User: An isoleucine ringed by binder side chains marks this site on the target, a RES domain-containing protein from Hyphomicrobiales.

Target: MIIWRISDHATLNGRGGEIASGRWNHSGTRIVYCTDHPSTAMLEILVNIDAEDLPDSYQLLEIEIPDTLAPVSPDLPDGWRDDQQLSRDAFERFCEAAESPIMTAPSVVMPHAFNHLINPRHPDAGSITIKNALRHPLDPRFLG

Starting minibinder: MKFTKKERKKILKLMKELWSEFTEKLGDDINEDDIKDIKKEFKKYFNLDEDELEEFAGYLNFFD

Computed backbone of the complex, before any changes:
């Protein structure tokens, strides 16, 4: 299965989650934010980064999950879209259960789109690989 | 705005580099107190207020 991430670092160590929370991680929890499509990754950047801080170019990572690894879908309580503690707690429970290195959850940004969230501390996470890294200019129409 | 666009991009670039070096040196031994100390040093070094620090730290989570 191919999943996508925009990142300047061609690594899957998830160390950014140690310094900051996001929608799916409490601060201190390692996490790699991936998506079902490059367009979903771009939408996540555009809604979370102020326009003045957007880069002139971005690196798109093509990431392969071995067919032997099945993503897990979380049991998400009602109202989770409007309460980030619920989504953060869901990722924590997923990490504790250790069923899979990958949790697949709905995007709150785009209907029918998905986030694929990697637990880099999972024993099987080492089998997830970056197949390609492509640097592309950010379309100037995104800058305002 | 306290910083220009160019200054903000430079801050983020340097913060990413420092964060990468710090995690490489400490490896898996980073604890909550280490994170607090790193954030305090970023705040001081880049002359950030608390909101700016949390904003840039969030960017590290997205871009790193």
């Amino acid at each position: 299965m191919i999943i996508w991430r925009i990142s300047d670092h061609a690594t899957l160590n998830g160390r950014g989650g140690e310094i900051a929370s996001g929608r799916w991680n409490h601060s201190g929890t390692r996490i790699v934010y991936c998506t079902d499509h490059p367009s979903t990754a771009m939408l996540e950047i555009l809604v979370n980064i102020d326009a003045e801080d957007l880069p002139d170019s971005y690196q798109l990572l093509e990431i392969e999950i071995p067919d032997t690894l099945a993503p897990v879908s979380p049991d998400l309580p009602d109202g989770w879209r409007d309460d980030q503690q619920l989504s953060r707690d869901a990722f924590e429970r997923f990490c504790e259960a250790a069923e899979s290195p990958i949790m697949t959850a709905p995007s709150v940004v785009m209907p029918h789109a998905f986030n694929h969230l990697i637990n880099p501390r999972h024993p099987d996470a080492g089998s997830i690989t970056i197949k390609n890294a492509l640097r592309h200019p950010l379309d100037p129409r995104f800058l305002g | 705005m306290k910083f220009t666009k160019k200054e903000r991009k430079k801050i983020l670039k340097l913060m990413k580099e420092l964060w990468s070096e710090f995690t490489e040196k400490l490896g898996d031994d980073i604890n909550e107190d280490d994170i607090k100390d790193i954030k305090k040093e970023f705040k001081k070094y880049f002359n950030l207020d608390e909101d700016e620090l949390e904003e840039f730290a969030g960017y590290l989570n997205f871009f790193d």

How are substitutions in the binder judged?

Advisor: All structures and outcomes are computed, and none is measured experimentally. Each step builds on the best design so far and is compared with it.

User: What about lysine in place of Thr23, glutamate in place of Asp28 and arginine in place of Asn61?

Advisor: The originals touch target Arg15, Arg30 and the Gly16 region, respectively. Predicted binding is improved, and all three are kept. Binder Arg61 gives up its predecessor's hydrogen bonds but bonds to target Ser21's backbone and reaches Gly22 and Tyr33. That reach may help, though its effect isn't isolated.

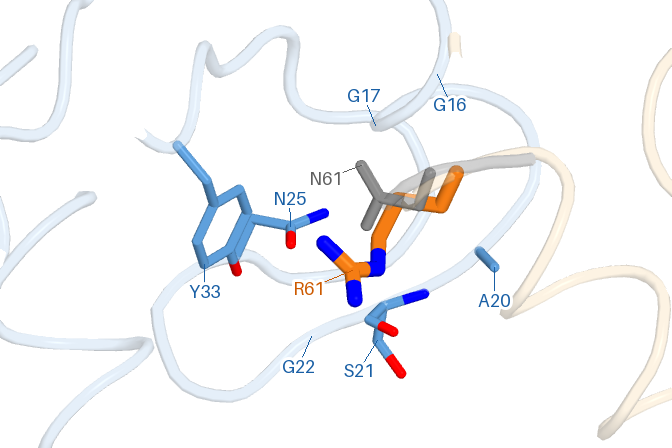
Arginine (orange) in place of Asn61 (gray), near target Gly16, Ser21 and Tyr33 (blue). These views use one predicted model apiece and draw its polar contacts as dashes; the discussion ignores those that don't recur across predictions.

User: Leucine in place of Phe62 and serine in place of Asp64?

Advisor: Phe62 lies against target Glu44, Ile45, Asn48 and Ile49; Asp64 bonds to target Gly16's backbone. The pair ranks far worse. No reliable bound arrangement emerges, so contacts cannot explain why.

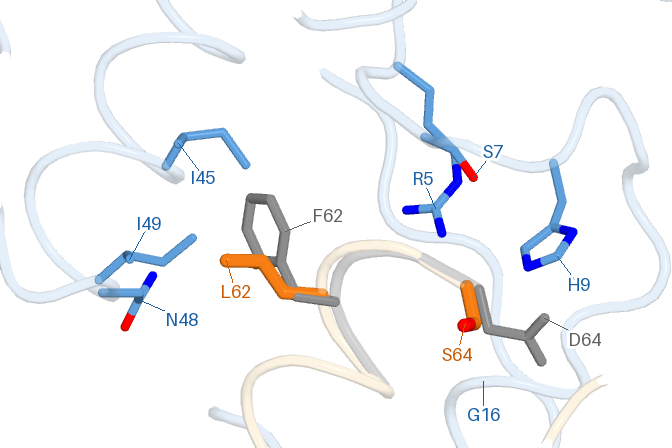
Leucine in place of Phe62 and serine in place of Asp64, near target Ile45 and Gly16.

User: Arginine in place of Lys9 and phenylalanine in place of Ala57?

Advisor: Lys9 bonds to target Leu54's backbone; Ala57 grazes target Ile19 and Ala20. Predicted affinity is much lower. Arginine forms a salt bridge with target Asp56 and phenylalanine meets Ile19, but packing against target Glu18 disappears, perhaps displaced by the added bulk.

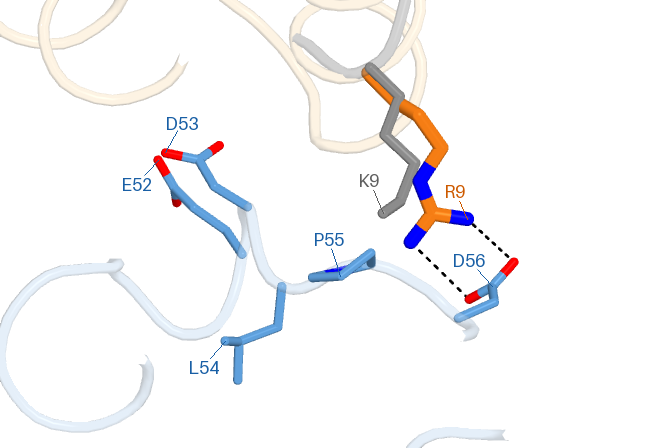
Arginine in place of Lys9, near target Leu54 and Asp56.

User: Lysine in place of Tyr45 and leucine in place of Phe62?

Advisor: Tyr45 has no lasting contact; Phe62 covers the patch around target Ile45. This is predicted to be beneficial, and both stay. Leucine still covers target Ile45, Asn48 and Ile49, suggesting that a ring is unnecessary and casting suspicion on the earlier serine.

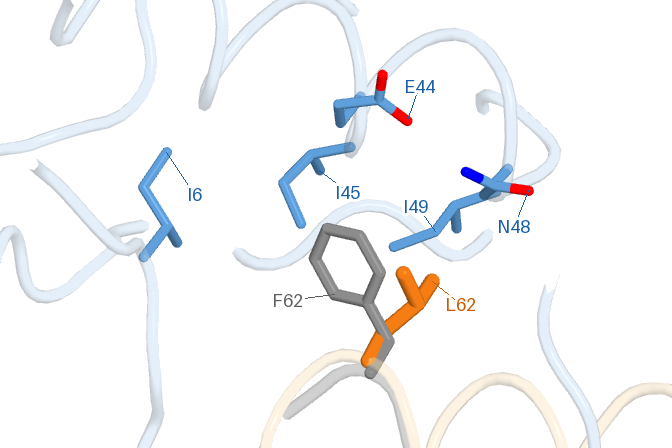
Leucine in place of Phe62, near target Ile45, Asn48 and Ile49.

User: Phenylalanine in place of Trp19, glycine in place of Asp29 and alanine in place of Ile30?

Advisor: Trp19 rests on target Glu18 and Ile19, Asp29 has no stable partner, and Ile30 brushes target Arg15 and Glu18. Predicted binding is greatly reduced. Phenylalanine trades target Glu18 for Arg15 and Gly16, and alanine also loses Glu18. Thinner packing or a looser loop could be responsible.

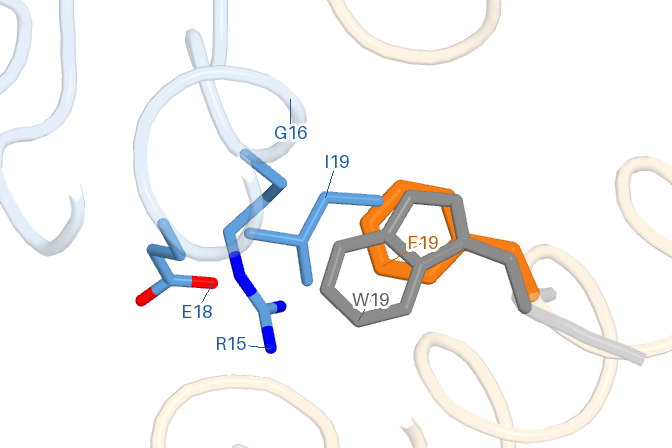
Phenylalanine in place of Trp19, near target Glu18 and Ile19.

User: Asparagine in place of Gly58 and valine in place of Leu60?

Advisor: Gly58 skims target Ala20; Leu60 leans on target Ile19. The design ranks better, so both carry forward. Asparagine lightly touches target Ala20, Ser21 and Asn48, while valine only grazes Ile19. These contacts explain little; replacing glycine may steady the helix.

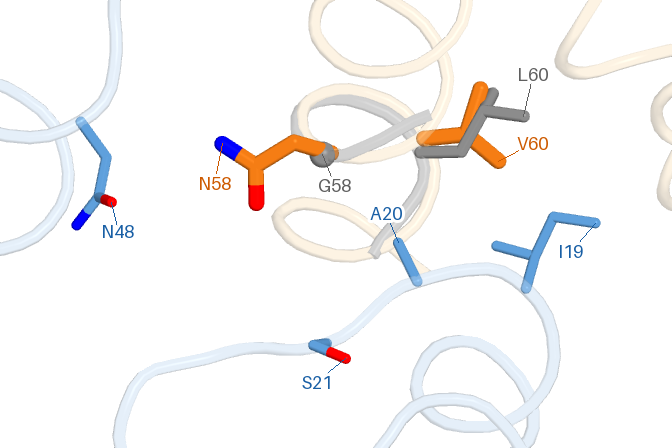
Asparagine in place of Gly58 and valine in place of Leu60, near target Ile19 and Ala20.

User: Phenylalanine in place of Trp19, tyrosine in place of Leu26 and glycine in place of Asp29?

Advisor: Of these, only Trp19 engages the target, at Arg15, Glu18 and Ile19. The combination is predicted to diminish binding. Phenylalanine again exchanges target Glu18 for Gly16, but the loop glycine also recurs, so either could be at fault.

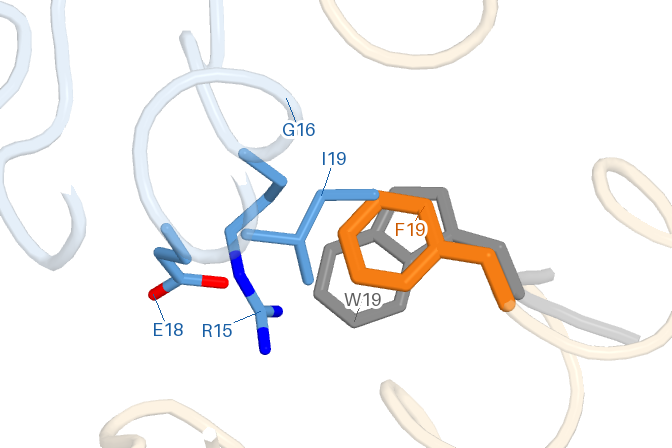
Phenylalanine in place of Trp19, near target Arg15, Gly16 and Glu18.

User: Histidine in place of Tyr59 and threonine in place of Arg61?

Advisor: Tyr59 touches target Ile49 and bonds to Asp50's backbone and Asp53; Arg61 spans target Gly16 and Ala20 through Gly22. This is predicted to be strongly deleterious. Histidine retains only target Ile49, and threonine gains Ile19 but loses Ser21 and Gly22. Both seem too short to preserve the hydrogen bonds.

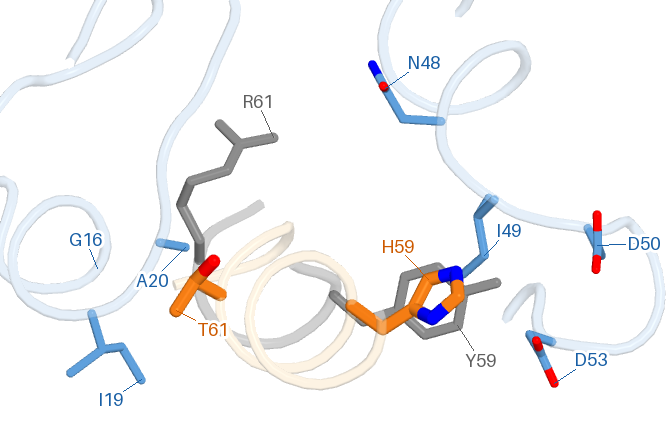
Histidine in place of Tyr59 and threonine in place of Arg61, near target Ile49 and Ala20.

User: Arginine in place of both Tyr59 and Phe63?

Advisor: Tyr59 holds target Ile49, Asp50 and Asp53; Phe63 nestles among target Ile6, Asp8, Ile45, Ile49 and Pro55. Predicted affinity is far lower. The arginines pair with target Asp53 and Asp8, but both leave Ile49, and binder Arg63 approaches target Arg135. Salt bridges apparently cannot offset lost hydrophobic packing and added repulsion.

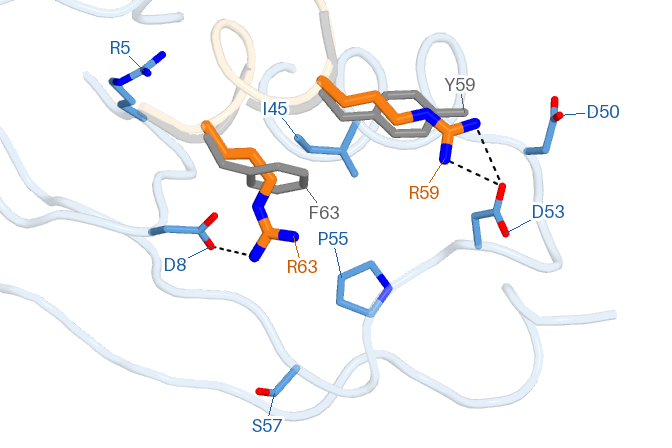
Arginine in place of Tyr59 and Phe63, near target Asp53, Asp8 and Ile45.

User: Threonine in place of Lys23, leucine in place of Ile30 and serine in place of Asp64?

Advisor: Lys23 lies along target Arg15, which Ile30 brushes; Asp64 bonds to target His9 and Gly16. This ranks worse. The first two positions keep their contacts, but serine makes just a backbone bond to target Arg5, and binder Tyr59 loses its hydrogen bonds. Those polar losses plausibly matter.

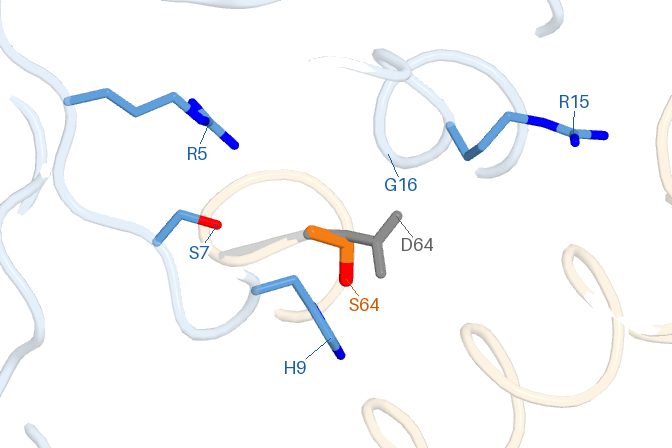
Serine in place of Asp64, near target Arg5, His9 and Gly16.

User: Threonine in place of Lys23, glycine in place of Asp29 and alanine in place of Leu62?

Advisor: Lys23 meets target Arg15, Asp29 lacks a partner, and Leu62 covers target Ile45, Asn48 and Ile49. Predicted binding is reduced. Alanine keeps only a backbone bond to target Arg5, and binder Tyr59's hydrogen bonds vanish again. Uncovering the hydrophobic patch is one likely cost.

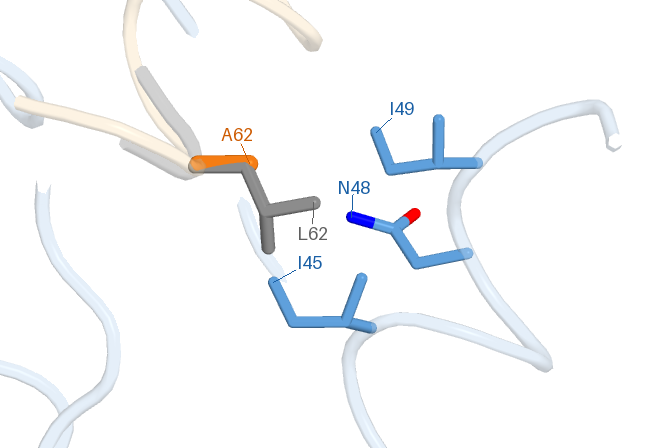
Alanine in place of Leu62, near target Ile45, Asn48 and Ile49.

User: Lysine in place of Arg8, glutamine in place of Gly27 and aspartate in place of Glu55?

Advisor: Arg8 pairs with target Glu52 and Asp53, Gly27's backbone bonds to target Arg15, and Glu55 sits near like-charged target Asp50 and Asp53. The result ranks much worse. That repulsion eases, but lysine bridges only Asp53, binder Glu28 loses its salt bridge to target Arg30, and binder Tyr59's bonds shift. Glutamine may distort the loop despite retaining the backbone bond.

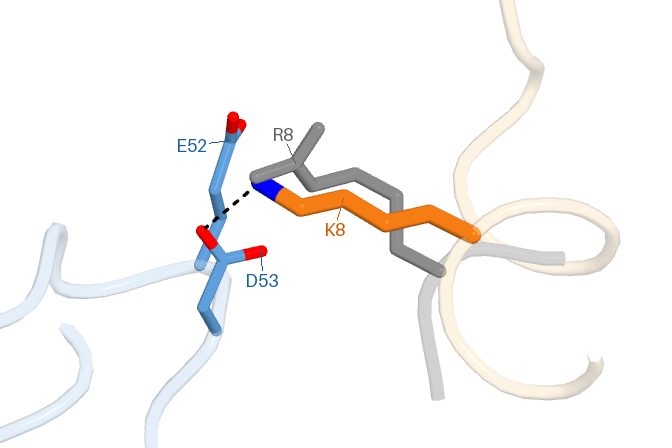
Lysine in place of Arg8, near target Glu52 and Asp53.

User: Leucine in place of Ile35 and tyrosine in place of Arg61?

Advisor: Ile35 contacts target Glu18 and Ile19; Arg61 bonds to target Ser21's backbone. These are predicted to diminish binding sharply. Leucine loses Ile19, while tyrosine leaves Ser21 for target Asn25, Ile31 and Tyr33. Its rigid ring may shift the helix, since binder Tyr59's hydrogen bonds also disappear.

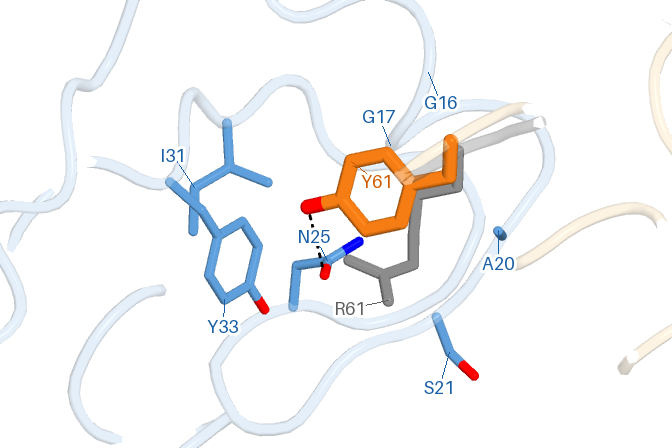
Tyrosine in place of Arg61, near target Ser21, Asn25 and Tyr33.

User: Arginine in place of Lys2, glutamate in place of Leu14 and aspartate in place of Ser20?

Advisor: Only Ser20 reaches the target, grazing His9. The trio is predicted to boost binding and is retained. Aspartate now hydrogen-bonds to His9, and binder Asp64's backbone bonds to target Ser7. These bonds may explain the gain, though the other substitutions could contribute.

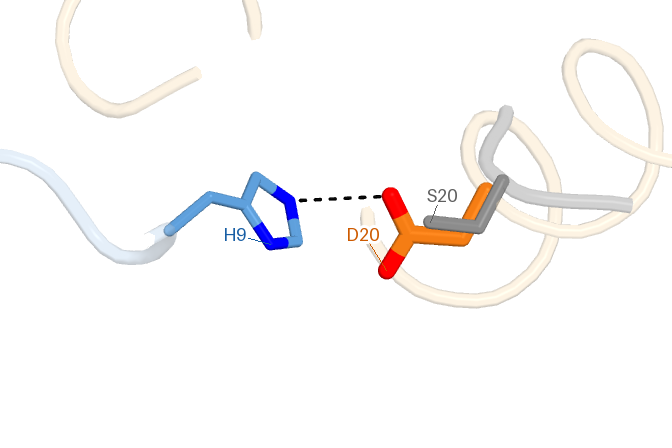
Aspartate in place of Ser20, near target His9.

User: Serine in place of Thr4 and tryptophan in place of Phe42?

Advisor: Thr4 makes no consistent contact; Phe42 rests against target Ile19. Predicted binding is essentially unchanged, and neither is adopted. Tryptophan meets the same isoleucine, so its larger ring seems to add little.

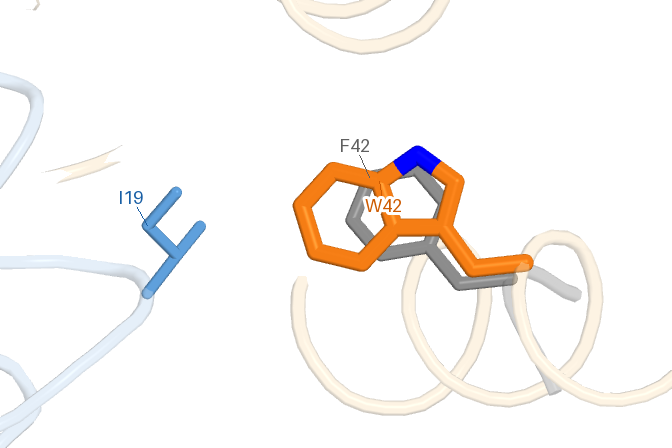
Tryptophan in place of Phe42, near target Ile19.

User: Histidine in place of Lys5, asparagine in place of Glu55 and threonine in place of Arg61?

Advisor: Lys5 touches target Glu52, Glu55 neighbors target Asp50 and Asp53, and Arg61 reaches target Ser21 and Gly22. Predicted affinity is substantially lower. Histidine bonds to Glu52 and the repulsion goes, but threonine again misses Ser21 and Gly22, while binder Ile35, Lys39 and Phe42 lose interactions with target Ile19. Losing arginine is a plausible, though unisolated, cause.

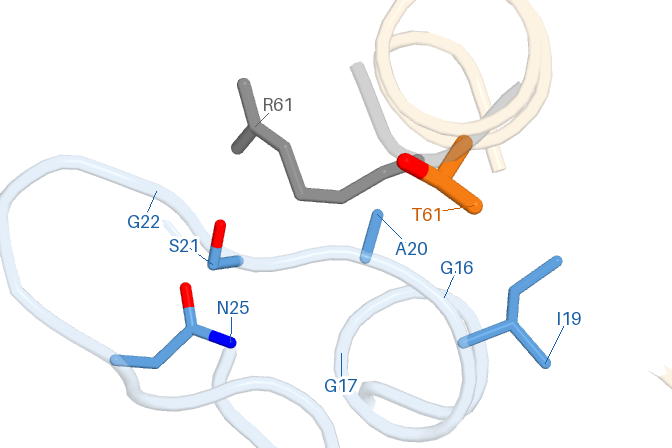
Threonine in place of Arg61, near target Ile19, Ser21 and Gly22.

User: Which design is best overall, and what does this target want?

Advisor: The design that gains Arg2, Glu14 and Asp20 ranks far better than the start, with a confidently predicted interface. It also carries Lys23, Glu28, Lys45, Asn58, Val60, Arg61 and Leu62.

Final sequence: MRFTKKERKKILKEMKELWDEFKEKLGEDINEDDIKDIKKEFKKKFNLDEDELEEFANYVRLFD

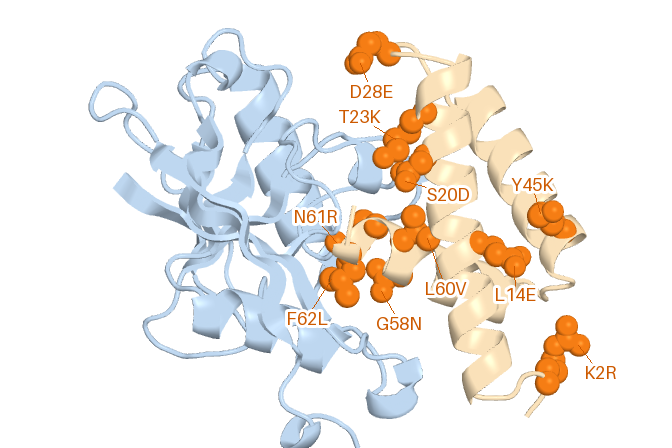
The final complex, with the target pale blue, the binder pale orange and substituted side chains as orange spheres.

Although substitutions come in groups, the predictions favor a recognizable binder C-terminus: Tyr59 for packing and hydrogen bonds, long, flexible Arg61 for the backbone around target Ser21, hydrophobic Leu62 and Phe63 for target Ile45 and Ile49, and Asp64 for target His9 and Gly16. They also favor binder Trp19, Ile35 and Phe42 around target Ile19, with binder Arg8, Asp20 and Glu28 facing target Asp53, His9 and Arg30, respectively. They disfavor combinations that shrink binder Trp19, replace Arg61 with threonine or tyrosine, cut Leu62 to alanine or Asp64 to serine, or trade the aromatic rings at 59 and 63 for charge.